Substitutions in a minibinder against a MazG domain protein

The target was a MazG nucleotide pyrophosphohydrolase domain-containing protein from Eubacteriales.

Target sequence: MIDIKLPVLEKDHDWNEHLKKLREESYELRTAIEILDYSSKCKDKTVLKDEQAAAECVLSEALDVIQVAIGIIEKILEKYPKALKSAVMMHVEKLKGRGWKFRKMLKIEEE

Starting binder: SEEERSRQPLTELDLKRFFRLKNKVIAFYVENGGRMPTQAEFNALAAEVGLGYLSKRKKRYLHEMMPFFVARWLEQ

All structures and changes in binding described here were computed, and none was confirmed by measurement.

The first trial changed the starting binder, the initial reference, from L to I at loop position 10. Its predicted grip on the target loosened. The backbone hydrogen bond to target E34 survived, but the side chain moved from target I35 to T31, and binder K58 lost its hydrogen bond to T31. Isoleucine branches closer to the backbone, which may have fitted less well.

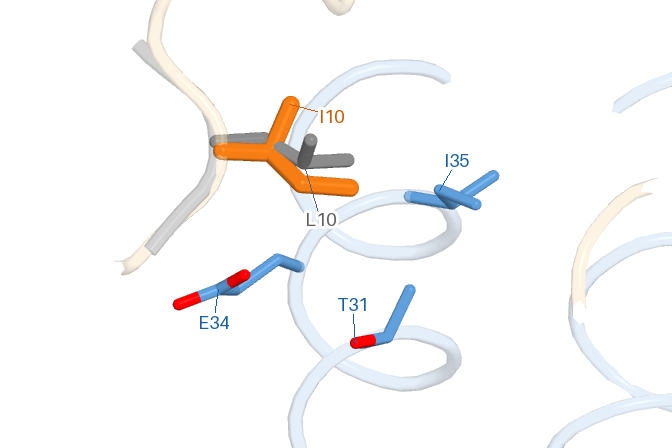
L to I at position 10 beside target T31, E34 and I35, with the old side chain gray, the new one orange and target residues blue. Here and below, any dashes link polar atoms that lie close in one sampled model; a bond that most other predictions lack is treated as absent in the text.

Trial 2 substituted S to F at position 6, in helix 1, and did not move predicted binding. Serine had only grazed target R30, whereas phenylalanine rested against target Y27. The new aromatic contact apparently added little, and serine stayed.

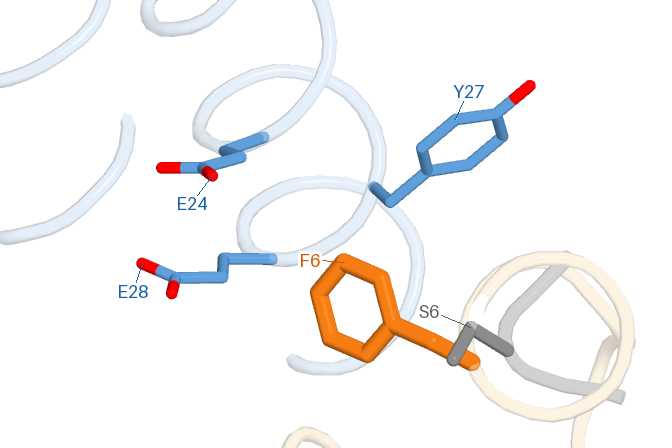
S to F at position 6, with target E24, Y27 and E28.

After L to F at position 15, in helix 2, trial 3 showed a loss in predicted affinity. Leucine had nestled against target I35 and Y38, and the larger ring also reached E34. Binder L10 lost its backbone hydrogen bond to E34 and binder K16 came off Y38, suggesting crowding.

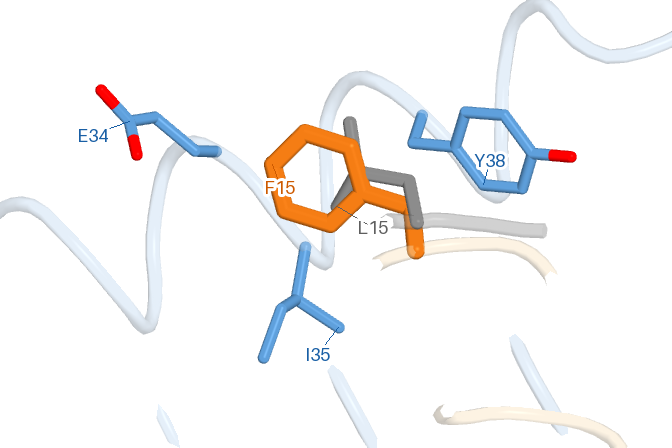
L to F at position 15, with target E34, I35 and Y38.

With E to K at position 64, in helix 4, the trial 4 variant was expected to bind more tightly. Glutamate had sat near the like charge of target E28. Lysine formed salt bridges with target E28, E61 and D64, and binder F68 gained contact with target S60. The reversal probably turned repulsion into attraction, and this variant became the reference.

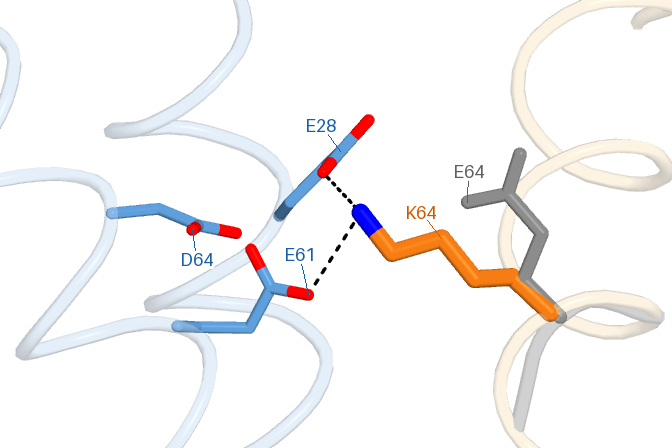
E to K at position 64, with target E28, E61 and D64.

Trial 5 took K to D at position 64, and the modelled grip loosened greatly. Aspartate made no lasting contact, so the lysine's salt bridges vanished. A new bridge from binder R57 to target E24 evidently could not compensate for putting a negative charge back beside the acidic cluster.

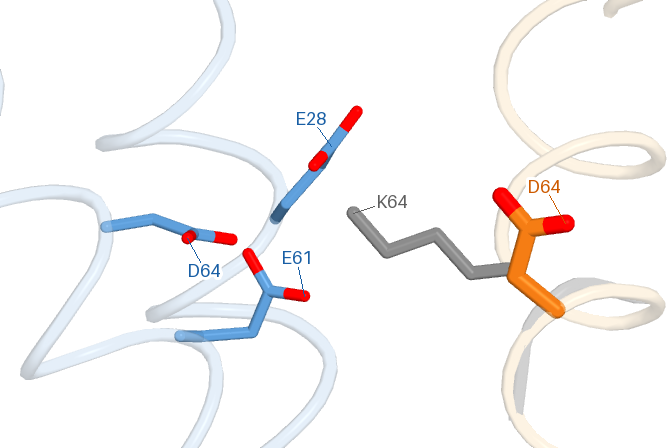
K to D at position 64, with target E28, E61 and D64.

Trial 6 repeated L to F at position 15, now with binder K64 present, and it severely impaired predicted binding. The ring again added target E34 to leucine's contacts, and binder L10 again lost its backbone hydrogen bond. The contacts did not explain why the penalty was larger this time.

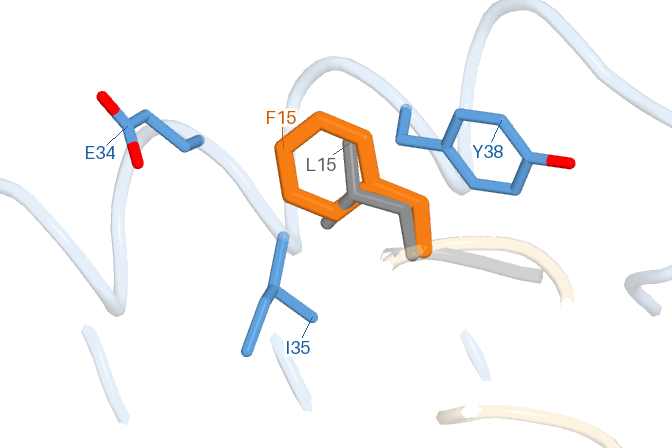
L to F at position 15, with target E34, I35 and Y38.

After S to Q at position 6, trial 7 showed computed affinity on a par with the reference. Serine had brushed target R30, and glutamine only brushed Y27 and R30, while binder F68 slipped off target S60. The position seemed peripheral, and serine was kept.

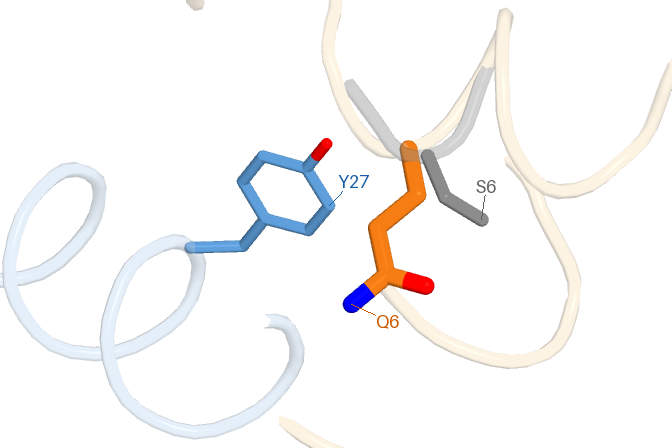
S to Q at position 6, with target Y27.

With P to Y at loop position 9, the trial 8 variant was expected to bind more weakly. Proline had scarcely met target R30 and E34, while tyrosine lay against both, and binder Q8 gained a backbone hydrogen bond to R30. These added contacts did not account for the loss, though proline's rigidity may have helped shape the loop.

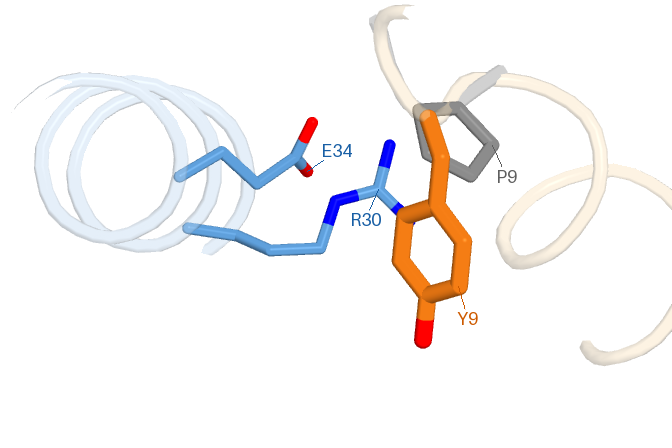
P to Y at position 9, with target R30 and E34.

Trial 9 introduced L to Y at position 15, and the predicted grip loosened sharply. Tyrosine kept the contacts with target I35 and Y38, and both pressed against and hydrogen bonded to E34. However, the backbone hydrogen bonds from binder R7 to target R30 and from binder L10 to E34 disappeared. The ring seemed to win its contacts at the expense of the preceding segment.

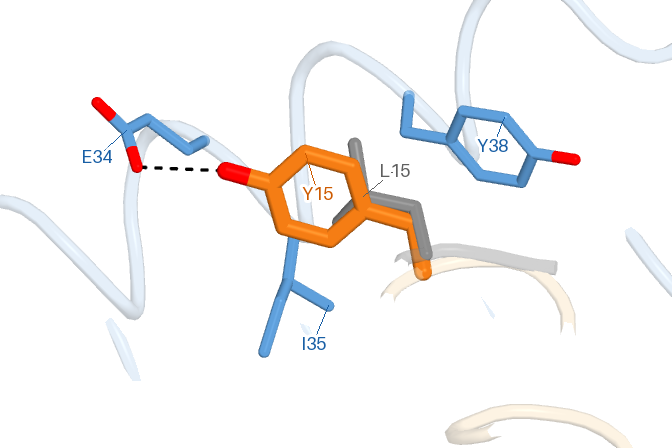
L to Y at position 15, with target E34, I35 and Y38.

Trial 10 paired S to K at position 6 with L to I at position 15, and the pair impaired predicted binding. Lysine found no stable partner, while isoleucine added target E34 to leucine's contacts. Binder L10 lost both its hydrogen bond to E34 and its contact with target I35, although binder P9, E12 and K58 picked up contacts. The pattern resembled earlier changes at position 15, but neither substitution was tested alone.

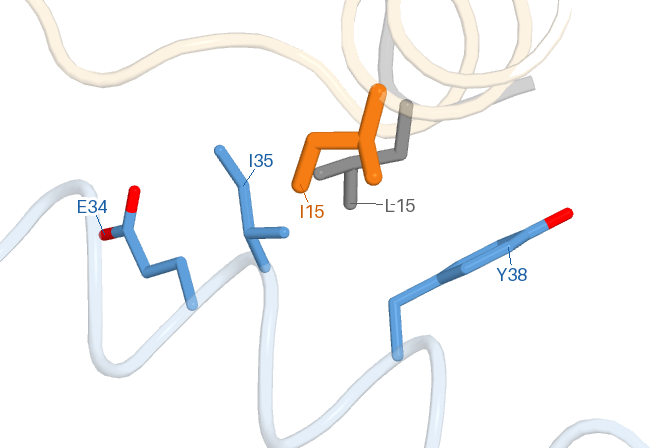
L to I at position 15, with target E34, I35 and Y38.

After Y to F at position 61 and F to R at position 68, both in helix 4, trial 11 showed a gain in predicted affinity. Binder F61 lay against target E28, T31 and E61, as tyrosine had. Binder R68 kept phenylalanine's contacts with target E56 and C57, exchanged S60 for A53, and added a salt bridge to E56. Arginine can pack with its long stem while pairing its charged tip, a plausible source of the gain, although the two effects were not separated. Both substitutions entered the reference.

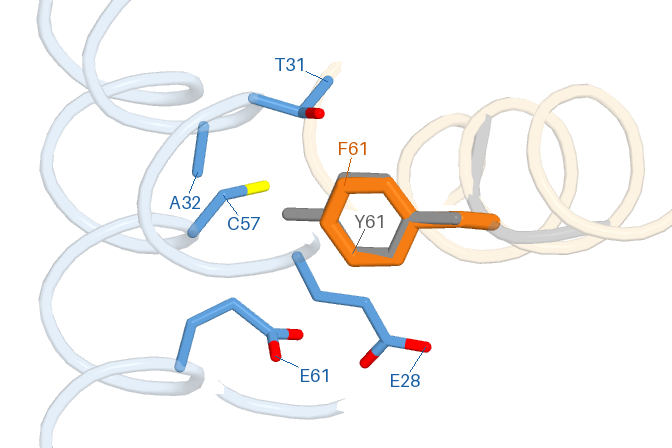
Y to F at position 61, with target E28, T31, A32, C57 and E61.

With L to M at position 62, in helix 4, the trial 12 variant was expected to bind about as tightly as the reference. Leucine had only skimmed target T31 and I35, and methionine held no consistent contact. Target A32 traded binder M65 for binder F61, apparently an even exchange, and leucine stayed.

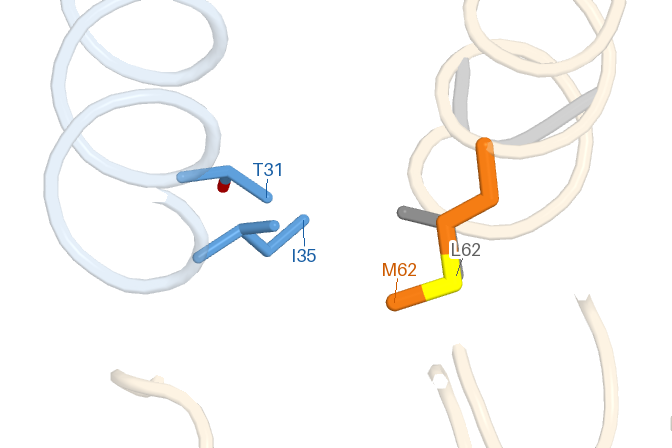
L to M at position 62, with target T31 and I35.

Trial 13 combined R to E at position 7, in helix 1, with Q to R at position 76, the binder's C terminus. The modelled grip neither tightened nor loosened. Glutamate gave up arginine's hydrogen bonds to target Y27 and R30 but stayed against Y27 and formed a salt bridge with target R23, as did binder E3. Position 76 remained only marginally in touch with target K49. Gains and losses may have cancelled, and neither substitution was kept.

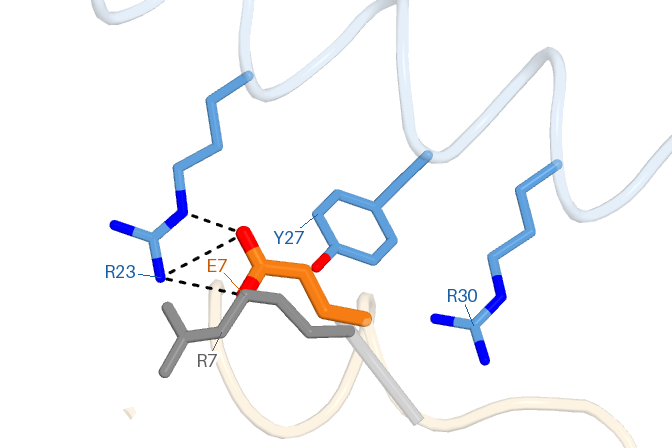
R to E at position 7, with target R23, Y27 and R30.

Trial 14 joined E to M at position 12, in helix 2, with K to L at position 64, and together they impaired predicted binding. Methionine settled against target Y38, which glutamate had only grazed. Leucine lost the salt bridges to target E28 and E61 and gained no partner. The missing charge was the likelier cause, given the other trials at position 64.

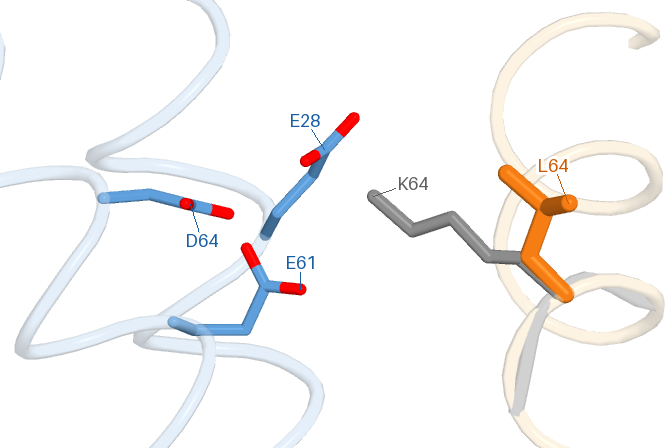
K to L at position 64, with target E28, E61 and D64.

After E to I at position 12 and R to L at position 72, in helix 4, trial 15 showed a large loss in predicted affinity. The variant could not be placed reliably on the target, so its contacts were unknown. Binder E12 had been marginal, whereas R72 had lain against target Q52 and A53 and formed a salt bridge with E56. Losing that bridge may have mattered most, but it was not isolated.

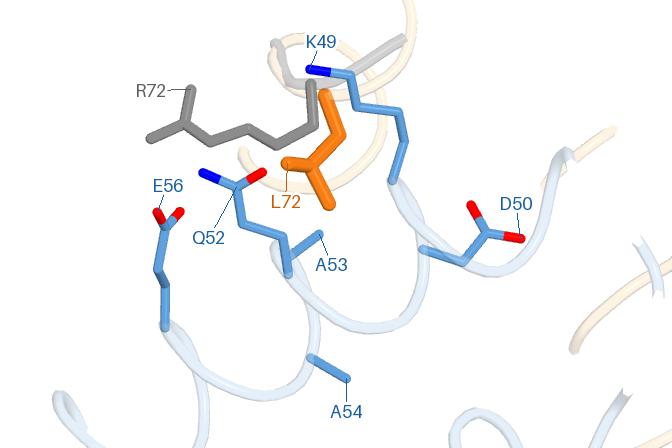
R to L at position 72, laid onto the earlier design's pose, with target K49, D50, Q52, A53, A54 and E56.

Trial 16 applied L to F at position 15 to the current reference, and weaker binding was expected. The ring once more reached target E34 as well as I35 and Y38. Binder L10 lost its backbone hydrogen bond, and binder R7 lost its hydrogen bonds to target Y27 and R30, again suggesting a displaced loop.

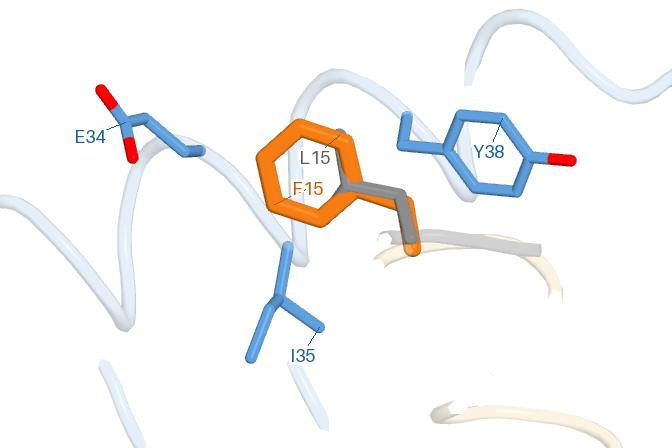
L to F at position 15, with target E34, I35 and Y38.

Trial 17 substituted L to Q at position 15, and the computed grip loosened. Glutamine kept target Y38 but lost I35, and binder R7 lost its hydrogen bond to target Y27. A polar amide probably covered I35 poorly, so the position seemed to need leucine's hydrophobicity as well as its shape.

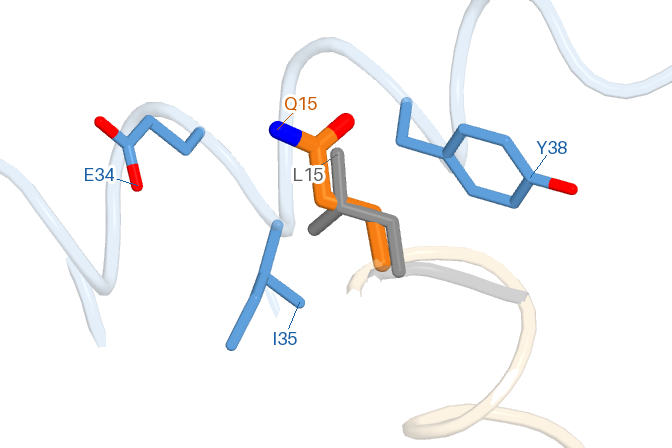
L to Q at position 15, with target E34, I35 and Y38.

Trial 18 combined F to L at position 61 with F to G at position 69, both in helix 4, and predicted binding was severely impaired. No trustworthy bound arrangement emerged. Binder F61 had covered target E28, T31 and E61, and binder F69 had covered target D50, A53 and A54. Glycine removes that packing and tends to destabilize helices, but either substitution could have contributed.

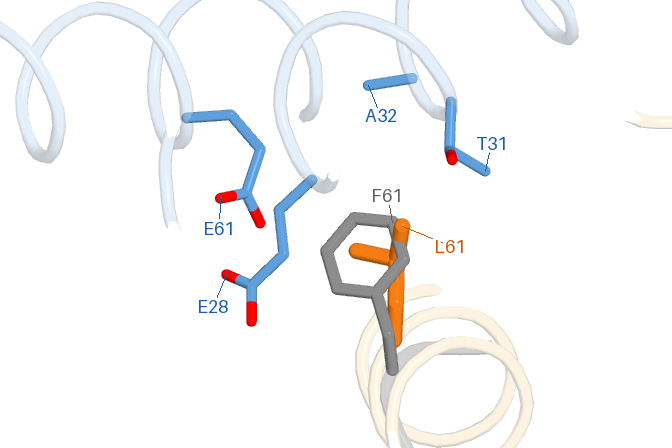
F to L at position 61, with target E28, T31, A32 and E61.

After L to P at position 10 and F to Q at position 61, trial 19 showed a loss in predicted affinity. Proline, which has no backbone NH, touched target E34 but lost the hydrogen bond to it and the contact with I35. Glutamine met target E28 and T31 and hydrogen bonded to the E28 backbone, but no longer reached target E61. Both sites gave up hydrophobic packing, and their shares of the loss could not be separated.

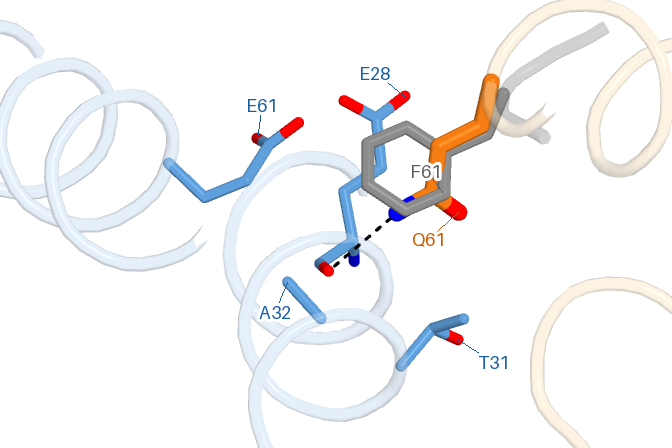
F to Q at position 61, with target E28, T31, A32 and E61.

The best design was therefore the trial 11 variant, carrying E to K at position 64, Y to F at position 61 and F to R at position 68. It was predicted to bind far better than the starting binder, with a confidently modelled interface.

Final binder: SEEERSRQPLTELDLKRFFRLKNKVIAFYVENGGRMPTQAEFNALAAEVGLGYLSKRKKRFLHKMMPRFVARWLEQ

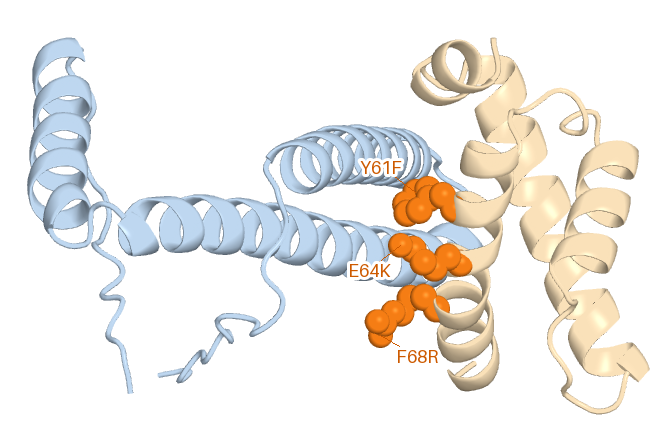
The final complex, with the target pale blue, the binder pale orange and the side chains that differ from the start as orange spheres.

The predictions favored positive charge along helix 4, facing the target's acidic residues. The clearest case was binder K64 against target E28 and E61. Binder R68 and R72 both paired with target E56, although they were only tested alongside other substitutions.

They also favored a hydrophobic cover over target I35 and Y38, with leucine at binder positions 10 and 15, supported by the untested F18, F19 and M65. Paired trials were consistent with keeping aromatic rings at binder positions 61 and 69, while positions 6 and 62 tolerated the single substitutions tried. The changes to avoid were an acidic residue at position 64, loss of proline at position 9, and aromatic or polar residues at position 15. Extra contacts did not pay when they came at the cost of the backbone hydrogen bond between binder L10 and target E34.